# Design review: a nanobody against a bacterial uracil DNA glycosylase superfamily protein

A leucine on a surface helix sits at the center of this site, with a tyrosine beside it, glutamates nearby, and loops and strands on either side. The target is a bacterial protein of the uracil DNA glycosylase superfamily, and the binder is a 118-residue nanobody.

Target sequence: MPQNYKYLIMSYQYPFGQQVQSLVQQDRTPKKVFVLGVYASAVHARWKKDGKTICPALAVASEPRIFWDGNIDEAKEIISKIQIPTEVGTLEPAGEHLNGPSAKVLDEHILGILGYSRKNAWLCDLLPETRINDGQAKVIEKEYNPLIEKYGLNEVNIPKRPTVFCDDKRRQEIVSELKESKASLLVLLGDIPIAQFLNKVAEVPYKSLQEYVELYGYGTITAATVDGHTVNVLPLAHPRQIGALGAHSDKWTKFHQEWESNINK

Starting nanobody sequence: ELQLVESGGGLVQAGGSLTVSCAASGRTSDIVVMGWSRQAPGKERELVAVIGRKGFALYADTVKGRFTISRDNAKNTLYLQMNSLKPEDTAMYYCAARLKPNLFEKYWGQGTQVTVSG

Structure prediction before any mutation:
């Protein structure tokens, strides 16, 4: 009799069948700066049927690398591999700024301001996989789910955005990556990396970007000790808060622009 | 060069109150953040409280509600008012400051001993 194995539960699937990938830093050589974000985004496609846009930016695949820049040729290639029945429509790359908008802000308004490029950076997210926001969940329920049985589509099981992004095991993994990177500067993107990583692994008094600003001022570098290792820390606003997207903050944009002016003079 | 000199330590009964002070001299205009840390015998130094230029303060959970940090920028003096003292508050209390332009520079005073009996 053949032996039956229990297969591991497969990772989550996007609409139209691509597997969710875990995104980790590929180039493990020493870096100047370690950048800690929150969680991975996705490749977004415009879903059209009968000349009508059903969804302008449906999450359909994992990004090819951490903080992907939304390159249109890469988006076209990734989306071209997705099999979609002609009866349910077509997929094409989502409109400008709907793929990789955080990457442009990171490159131009954070790394570039510090005098760095991607070659100088180790990139990491607290949660290295995508999660479903409320807008994506609504589109999947309303437009995608009714088509599953009729057209033999896969179920979408990607979890919703959590409140806890980093547990003790994940914090240990990130500390190991930080040490491996040899980076002397740790950039934390917004409140969540401060509260759920830095405050848990270092002796720092602040738990949010606002508290950091009240103590030190925006864009100020301080020293912290992480597991016996001293690093320079730079908490900054998340790219989504200082970019052109819906999470934009006038307050954080003003702080960030002032920092850019001061550091470049 | 910045100098920090603590004073006001001493022996106090459990439940009592004590204020410790830290006088700063030298590069006082460069001070951004001041604070108190403490070290009990056989333990690592731990943060007690910090305060920014405009008076925003943060406290360790172990002292929150009992201790008050304040600074007088005109006199370049840092205070820690300690109320409802417990034997566990017994430690050497150190004043610290971080200075611009490089907040890596952290200066320490010599410490003042606080002993809580009973």
């Amino acid at each position: 009799m053949p032996q039956n194995y229990k297969y591991l539960i497969m990772s989550y699937q996007y609409p139209f069948g691509q597997q969710v990938q875990s995104l980790v830093q590929q180039d493990r050589t020493p870096k100047k700066v370690f950048v800690l974000g929150v969680y991975a985004s996705a490749v977004h496609a415009r879903w059209k049927k009968d000349g009508k846009t059903i969804c302008p930016a449906l999450a359909v695949a994992s990004e090819p690398r951490i903080f992907w820049d939304g390159n249109i040729d890469e988006a076209k290639e990734i989306i071209s591999k997705i099999q979609i029945p002609t009866e349910v429509g077509t997929l094409e790359p989502a409109g400008e700024h709907l793929n990789g908008p955080s990457a442009k802000v990171l490159d131009e308004h954070i790394l570039g301001i510090l005098g760095y490029s991607r070659k100088n950076a180790w990139l990491c997210d607290l949660l290295p996989e995508t999660r479903i926001n409320d807008g994506q969940a609504k589109v999947i329920e309303k437009e995608y789910n009714p088509l599953i049985e009729k057209y033999g589509l896969n179920e979408v099981n990607i979890p919703k955005r959590p409140t806890v992004f980093c547990d003790d095991k994940r914090r240990q993994e990130i500390v190991s990556e930080l040490k491996e990177s040899k980076a002397s500067l740790l950039v934390l993107l917004g409140d969540i990396p401060i509260a759920q990583f830095l405050n848990k692994v270092a002796e720092v008094p602040y738990k949010s970007l606002q508290e950091y600003v009240e103590l030190y001022g925006y864009g100020t570098i301080t020293a912290a000790t992480v597991d016996g290792h001293t690093v320079n820390v730079l908490p900054l606003a998340h790219p989504r808060q200082i970019g052109a997207l819906g999470a934009h903050s006038d307050k954080w944009t003003k702080f960030h622009q002032e920092w850019e002016s001061n550091i470049n003079k | 060069e910045l100098q920090l000199v603590e004073s006001g330590g001493g022996l106090v009964q459990a439940g009592g109150s004590l204020t410790v002070s830290c006088a700063a001299s030298g590069r006082t205009s460069d001070i951004v953040v001041m604070g108190w840390s403490r070290q009990a015998p056989g333990k690592e130094r731990e943060l007690v409280a910090v305060i920014g230029r405009k008076g925003f303060a943060l406290y360790a959970d172990t002292v929150k509600g009992r201790f008050t940090i304040s600074r007088d920028n005109a006199k370049n003096t840092l205070y820690l008012q300690m109320n409802s003292l417990k034997p566990e508050d017994t430690a050497m209390y150190y004043c610290a400051a971080r200075l611009k332009p490089n907040l890596f520079e952290k200066y320490w005073g010599q410490g003042t001993q606080v002993t809580v009996s009973g």

Every structure and outcome here comes from computational prediction, with no assay behind it. Numbering is sequential along each chain and follows no antibody scheme. Each round compares a variant with the parent sequence, meaning the best design up to that point.

## 1. F56->G

The binder's F56, in CDR2, lies against the target helix at E211, E214 and L215. When F56->G is introduced into the parent sequence, predicted binding declines, and the substitution is dropped. The variant cannot be placed reliably on the target. Glycine probably leaves this helix face uncovered and may also make CDR2 more flexible.

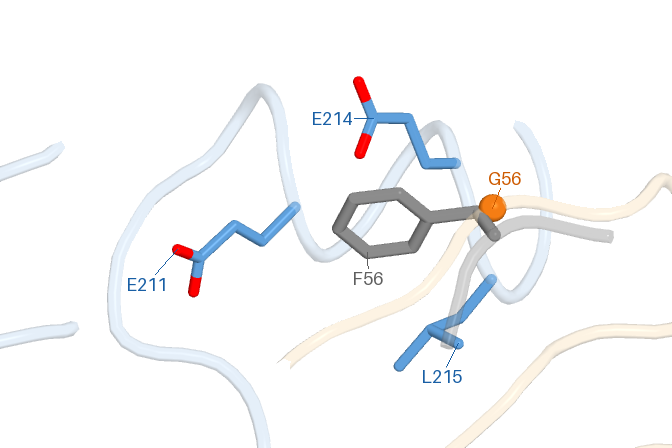
F56->G beside target E211, E214 and L215, with the old side chain in gray, the new residue in orange and the target's residues in blue. These views use one predicted model apiece and draw its polar contacts as dashes; the text goes by what most predictions agree on, which may be fewer bonds.

## 2. G52->D/F104->G

G52 in CDR2 grazes target L215, while F104 in CDR3 rests on target I221, T222, A223 and N232. Scored against the target, the variant shows a predicted loss in affinity and is set aside. No dependable pose emerges. A carboxylate near a leucine could be costly, as could removing the side chain at 104, and the two effects cannot be separated.

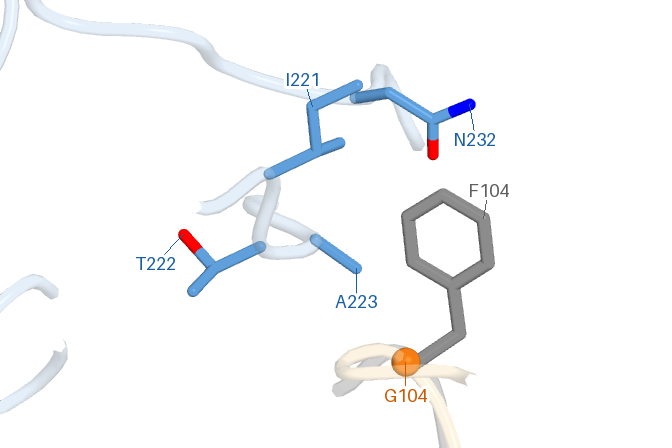
F104->G laid onto the parent's pose, with target I221, T222, A223 and N232.

## 3. L58->H

L58 in CDR2 spans the target's loop residues P205 and Y206 and helix residues E211 and L215. When L58->H enters the parent sequence, modelled binding is weakened, so leucine stays. The histidine's contacts are uncertain, but a flat, polar ring plausibly suits this largely nonpolar junction less well than leucine does.

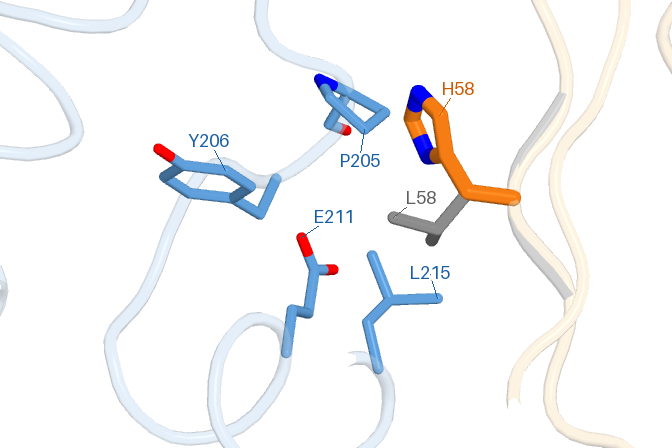
L58->H laid onto the parent's pose, with target P205, Y206, E211 and L215.

## 4. V33->I/L103->V

V33 in CDR1 touches target L215 and Y216, and L103 in CDR3 touches target Y216, T220 and T222. All told, the variant is predicted to bind more weakly, and neither substitution is kept. Its placement is unresolved. Both positions remain hydrophobic, which points to shape: isoleucine may crowd the helix, or valine may fall short of the target.

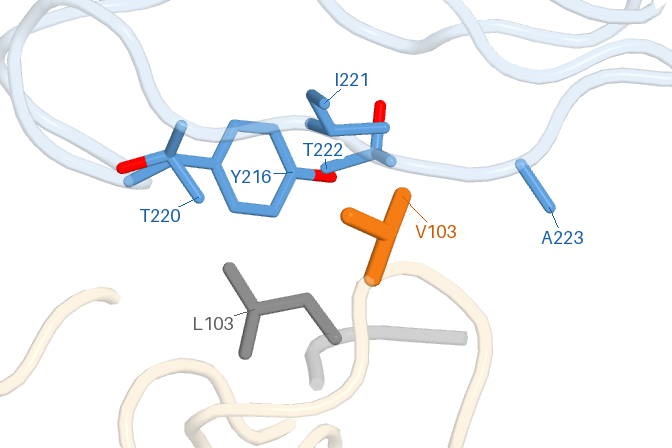
L103->V laid onto the parent's pose, with target Y216 and T220 through A223.

## 5. V50->I

V50 in CDR2 sits against target P205 and L215. With V50->I, the binder is predicted to bind about as tightly as before, and the parent sequence stands. An extra methyl group seems tolerable, though the pose is too uncertain to show where it goes.

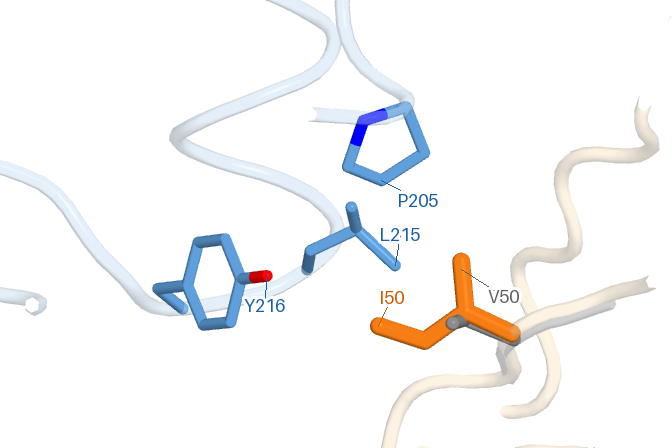
V50->I with target P205, L215 and Y216.

## 6. F104->V

The binder's F104 spreads its ring over target I221 and the strand residues T222, A223 and N232. Grafting F104->V onto the parent sequence improves its predicted grip, and the substitution is carried forward. Valine covers a smaller patch, T222 and A223. A compact, branched side chain may settle against the strand more easily than a bulky ring, even though it touches less.

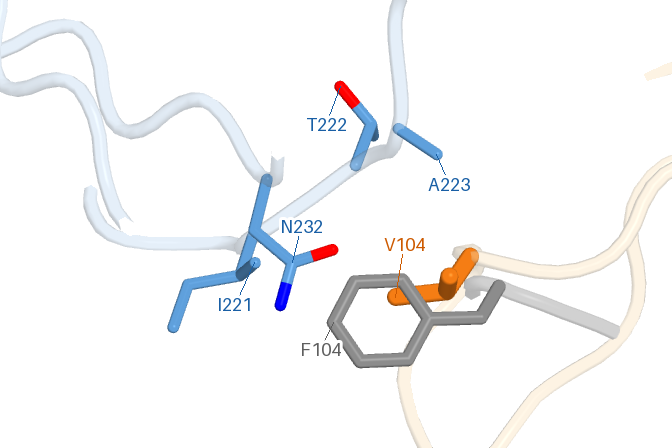
F104->V with target I221, T222, A223 and N232.

## 7. R98->F

R98 in CDR3 donates a hydrogen bond to the backbone of target A223. When R98->F is introduced, computed binding improves, and F98 joins V104 in the parent sequence. The phenylalanine makes no consistent contact with the target, so the contacts do not explain the gain. Removing a long, charged side chain might help CDR3 adopt a suitable shape.

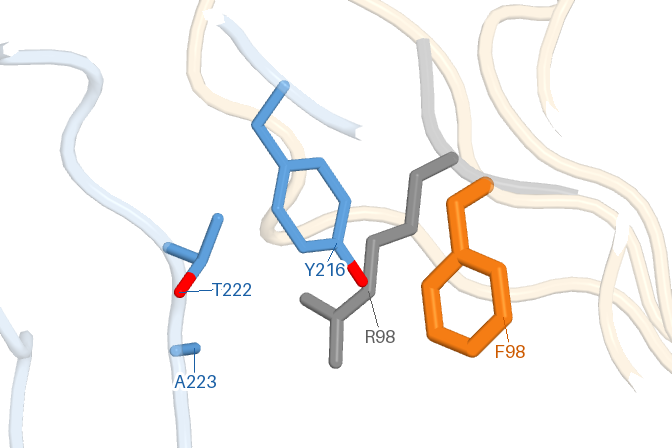
R98->F with target Y216, T222 and A223.

## 8. F56->A/L103->I

The binder's F56 covers target E211, E214 and L215, and its L103 now meets target Y216 and T220. This variant shows a large loss in predicted affinity and is discarded. It has no trustworthy pose. Shortening position 56 is a likely contributor, since glycine there is also unfavorable, but the share belonging to I103 is unknown.

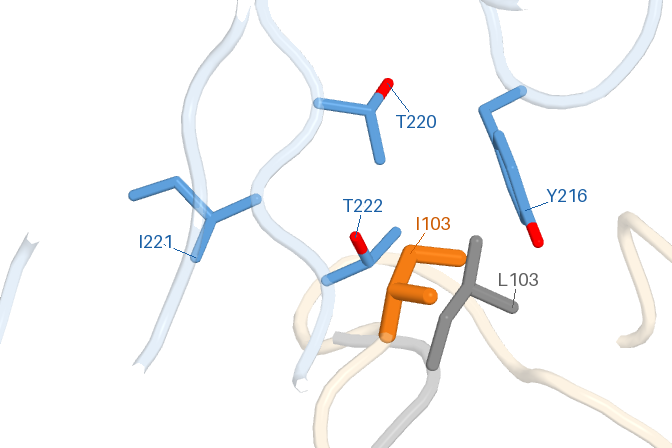
L103->I with target Y216, T220, I221 and T222.

## 9. V33->N

V33 in CDR1 leans on the target helix at L215 and Y216. When V33->N is made in the parent sequence, predicted binding is greatly weakened, and valine is retained. The new contacts cannot be assigned. Asparagine is close to valine in size, so polarity is the likely problem: its amide would give up water to face a mostly nonpolar surface.

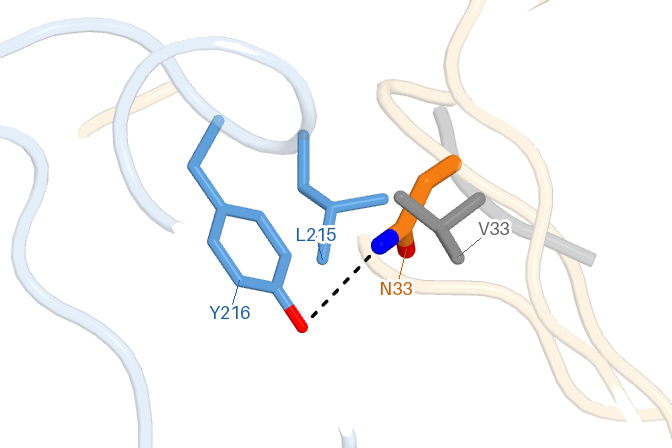
V33->N with target L215 and Y216.

## 10. L58->N/L103->F

The binder's L58 contacts target P205, Y206, E211 and L215, while its L103 contacts target Y216 and T220. Overall, the variant is expected to bind far more weakly, and the parent sequence is unchanged. No reliable arrangement of the complex is found. A polar residue at 58 would echo the histidine result, although a ring at 103 could also crowd Y216.

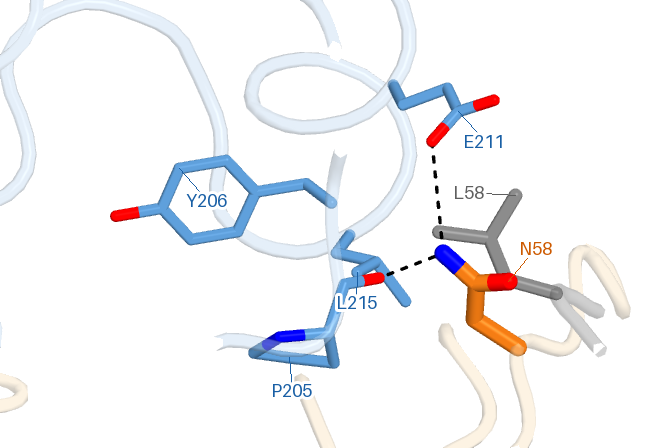
L58->N with target P205, Y206, E211 and L215.

## 11. L58->Y

L58 in CDR2 bridges the target loop at P205 and Y206 and the helix at E211 and L215. With L58->Y, the modelled binder holds the target far less tightly, so the substitution is dropped.

Tyrosine keeps the loop contacts but loses the helix. Elsewhere, binder D61 loses a salt bridge to target K207, and binder L103 gains a backbone-to-backbone hydrogen bond with target I221. These changes suggest that the larger ring shifts the whole nanobody. Together with the histidine and asparagine variants, this implies that both the shape and the nonpolar character of leucine matter here.

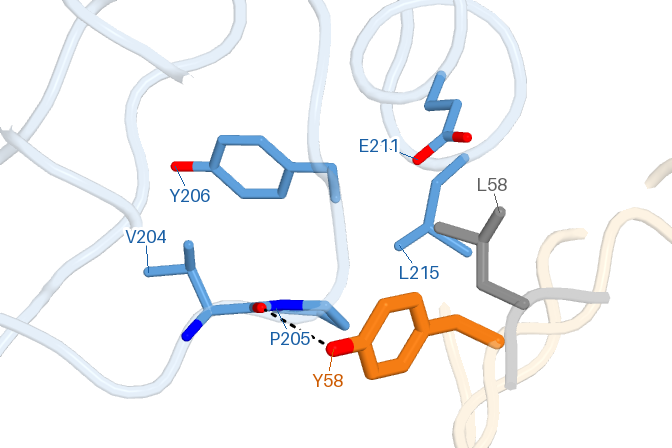
L58->Y with target V204, P205, Y206, E211 and L215.

## 12. I51->W/F56->Y

In CDR2, I51 only brushes target L215, whereas F56 lies across target E211, E214 and L215. Grafting both substitutions onto the parent sequence sharply loosens its predicted grip, and neither is kept. The pose is undetermined. Tryptophan may distort the base of CDR2, or the tyrosine hydroxyl may fit poorly against the helix.

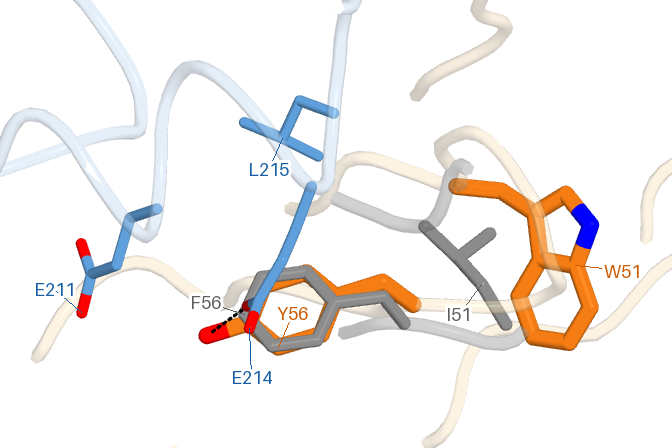
I51->W/F56->Y with target E211, E214 and L215.

## 13. F98->T/L103->I

In CDR3, F98 has no lasting contact with the target, and L103 rests against target Y216 and T220. When F98->T/L103->I is introduced, predicted binding improves, and the variant becomes the parent sequence.

T98 only skims target Y216, and I103 only skims target I221, so direct contacts do not account for the gain. Threonine may suit the loop better than an unengaged aromatic ring, but neither substitution can be credited alone. The result does show that a successful variant can carry I103, which adds to the suspicion on A56 in round 8.

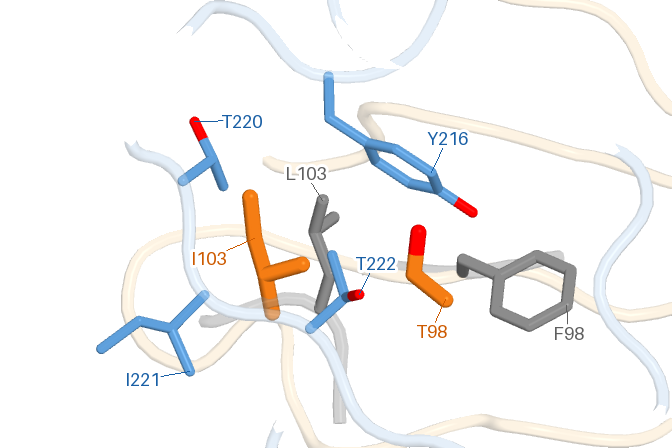
F98->T/L103->I with target Y216, T220, I221 and T222.

## 14. V32->L

V32 in CDR1 touches target Y216. Scored against the target, V32->L gives essentially no change in predicted affinity, and the parent sequence keeps valine. Leucine also reaches Y216, while binder V104 loses the contact it has by now made with target I221. Position 32 seems to have room for a longer side chain without profiting from it.

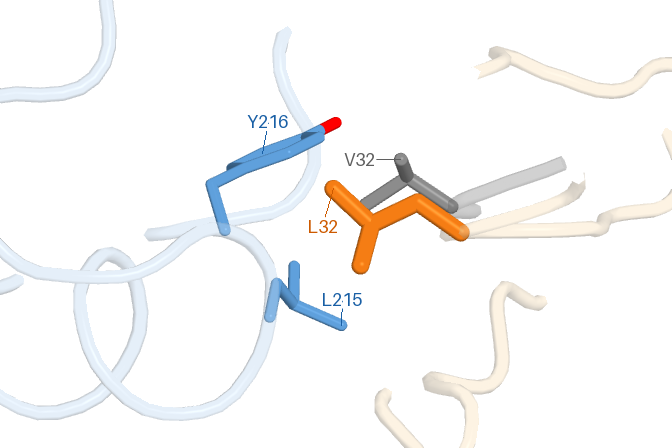
V32->L with target L215 and Y216.

## 15. F56->L/I103->L

The binder's F56 sits on target E211, E214 and L215, and its I103 makes only glancing contact with target I221. With both changed to leucine, computed binding is improved, and both substitutions are carried forward.

L56 meets the same helix residues as the ring did, and L103 regains target Y216 and T220. Binder K64, in the framework, also comes close to target K207, a pairing of like charges that is unlikely to help. The gain may reflect a better fit at 56, restored packing at 103, or both. Position 56 evidently need not be aromatic.

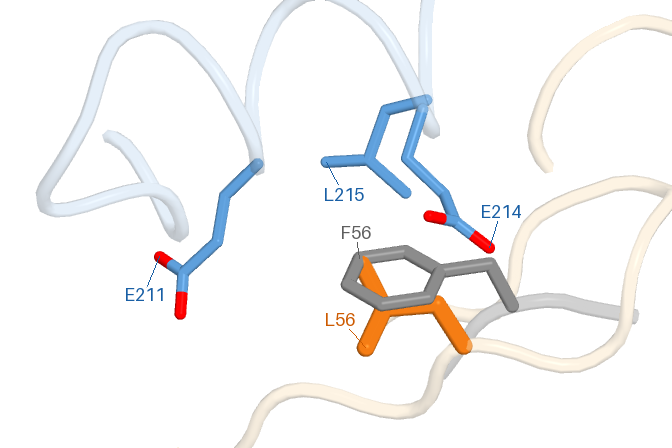
F56->L with target E211, E214 and L215.

## 16. V104->R/K106->E

In CDR3, V104 lies against target I221 and T222, while K106 has no regular partner on the target. All told, the variant is predicted to bind more weakly and is not adopted.

R104 reaches target I221, T222, A223 and N232, and E106 stays unengaged. Meanwhile, binder V32 and L103 both lose target Y216. The long arginine may gain its wider reach by displacing the loops from that tyrosine, though the charge reversal at 106 could also contribute.

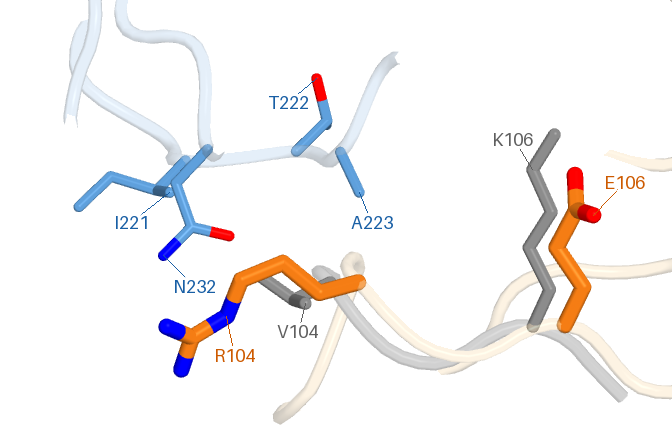
V104->R/K106->E with target I221, T222, A223 and N232.

## The best design and what the target favors

The best design is the round 15 variant, which differs from the start by F56->L/R98->T/F104->V. It ranks far above the start in predicted binding, and its interface is modelled with moderate confidence.

Final nanobody sequence: ELQLVESGGGLVQAGGSLTVSCAASGRTSDIVVMGWSRQAPGKERELVAVIGRKGLALYADTVKGRFTISRDNAKNTLYLQMNSLKPEDTAMYYCAATLKPNLVEKYWGQGTQVTVSG

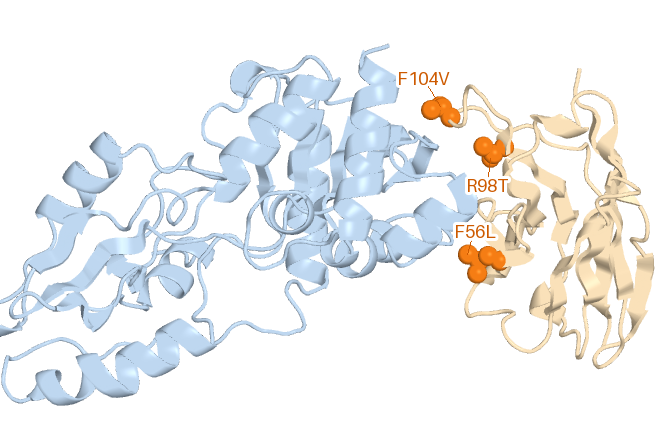
The final complex, with the target in pale blue, the binder in pale orange and the side chains that differ from the start as orange spheres.

The predictions favor medium-sized aliphatic side chains around target L215 and Y216. Binder V33 and L56 cover the helix, V50 and L58 link it to the loop at target P205, and V32 and L103 flank Y216. In the framework, binder L47 rests on P205 and makes a backbone hydrogen bond to target E203. In CDR3, the predictions prefer compact valine to phenylalanine at 104, and position 98 does not need arginine's hydrogen bond; the best design has threonine there.

Slightly larger aliphatic residues at binder positions 32 and 50 appear neutral. Leucine and isoleucine both occur at 103 in improved designs, but that position is never varied alone. The predictions argue most directly against asparagine at 33, glycine at 56, and histidine or tyrosine at 58. Paired substitutions cast less certain doubt on tryptophan at 51, aspartate at 52, alanine or tyrosine at 56, asparagine at 58, and glycine or arginine at 104. Overall, they favor a close, nonpolar fit on the helix over a wider reach across the strands.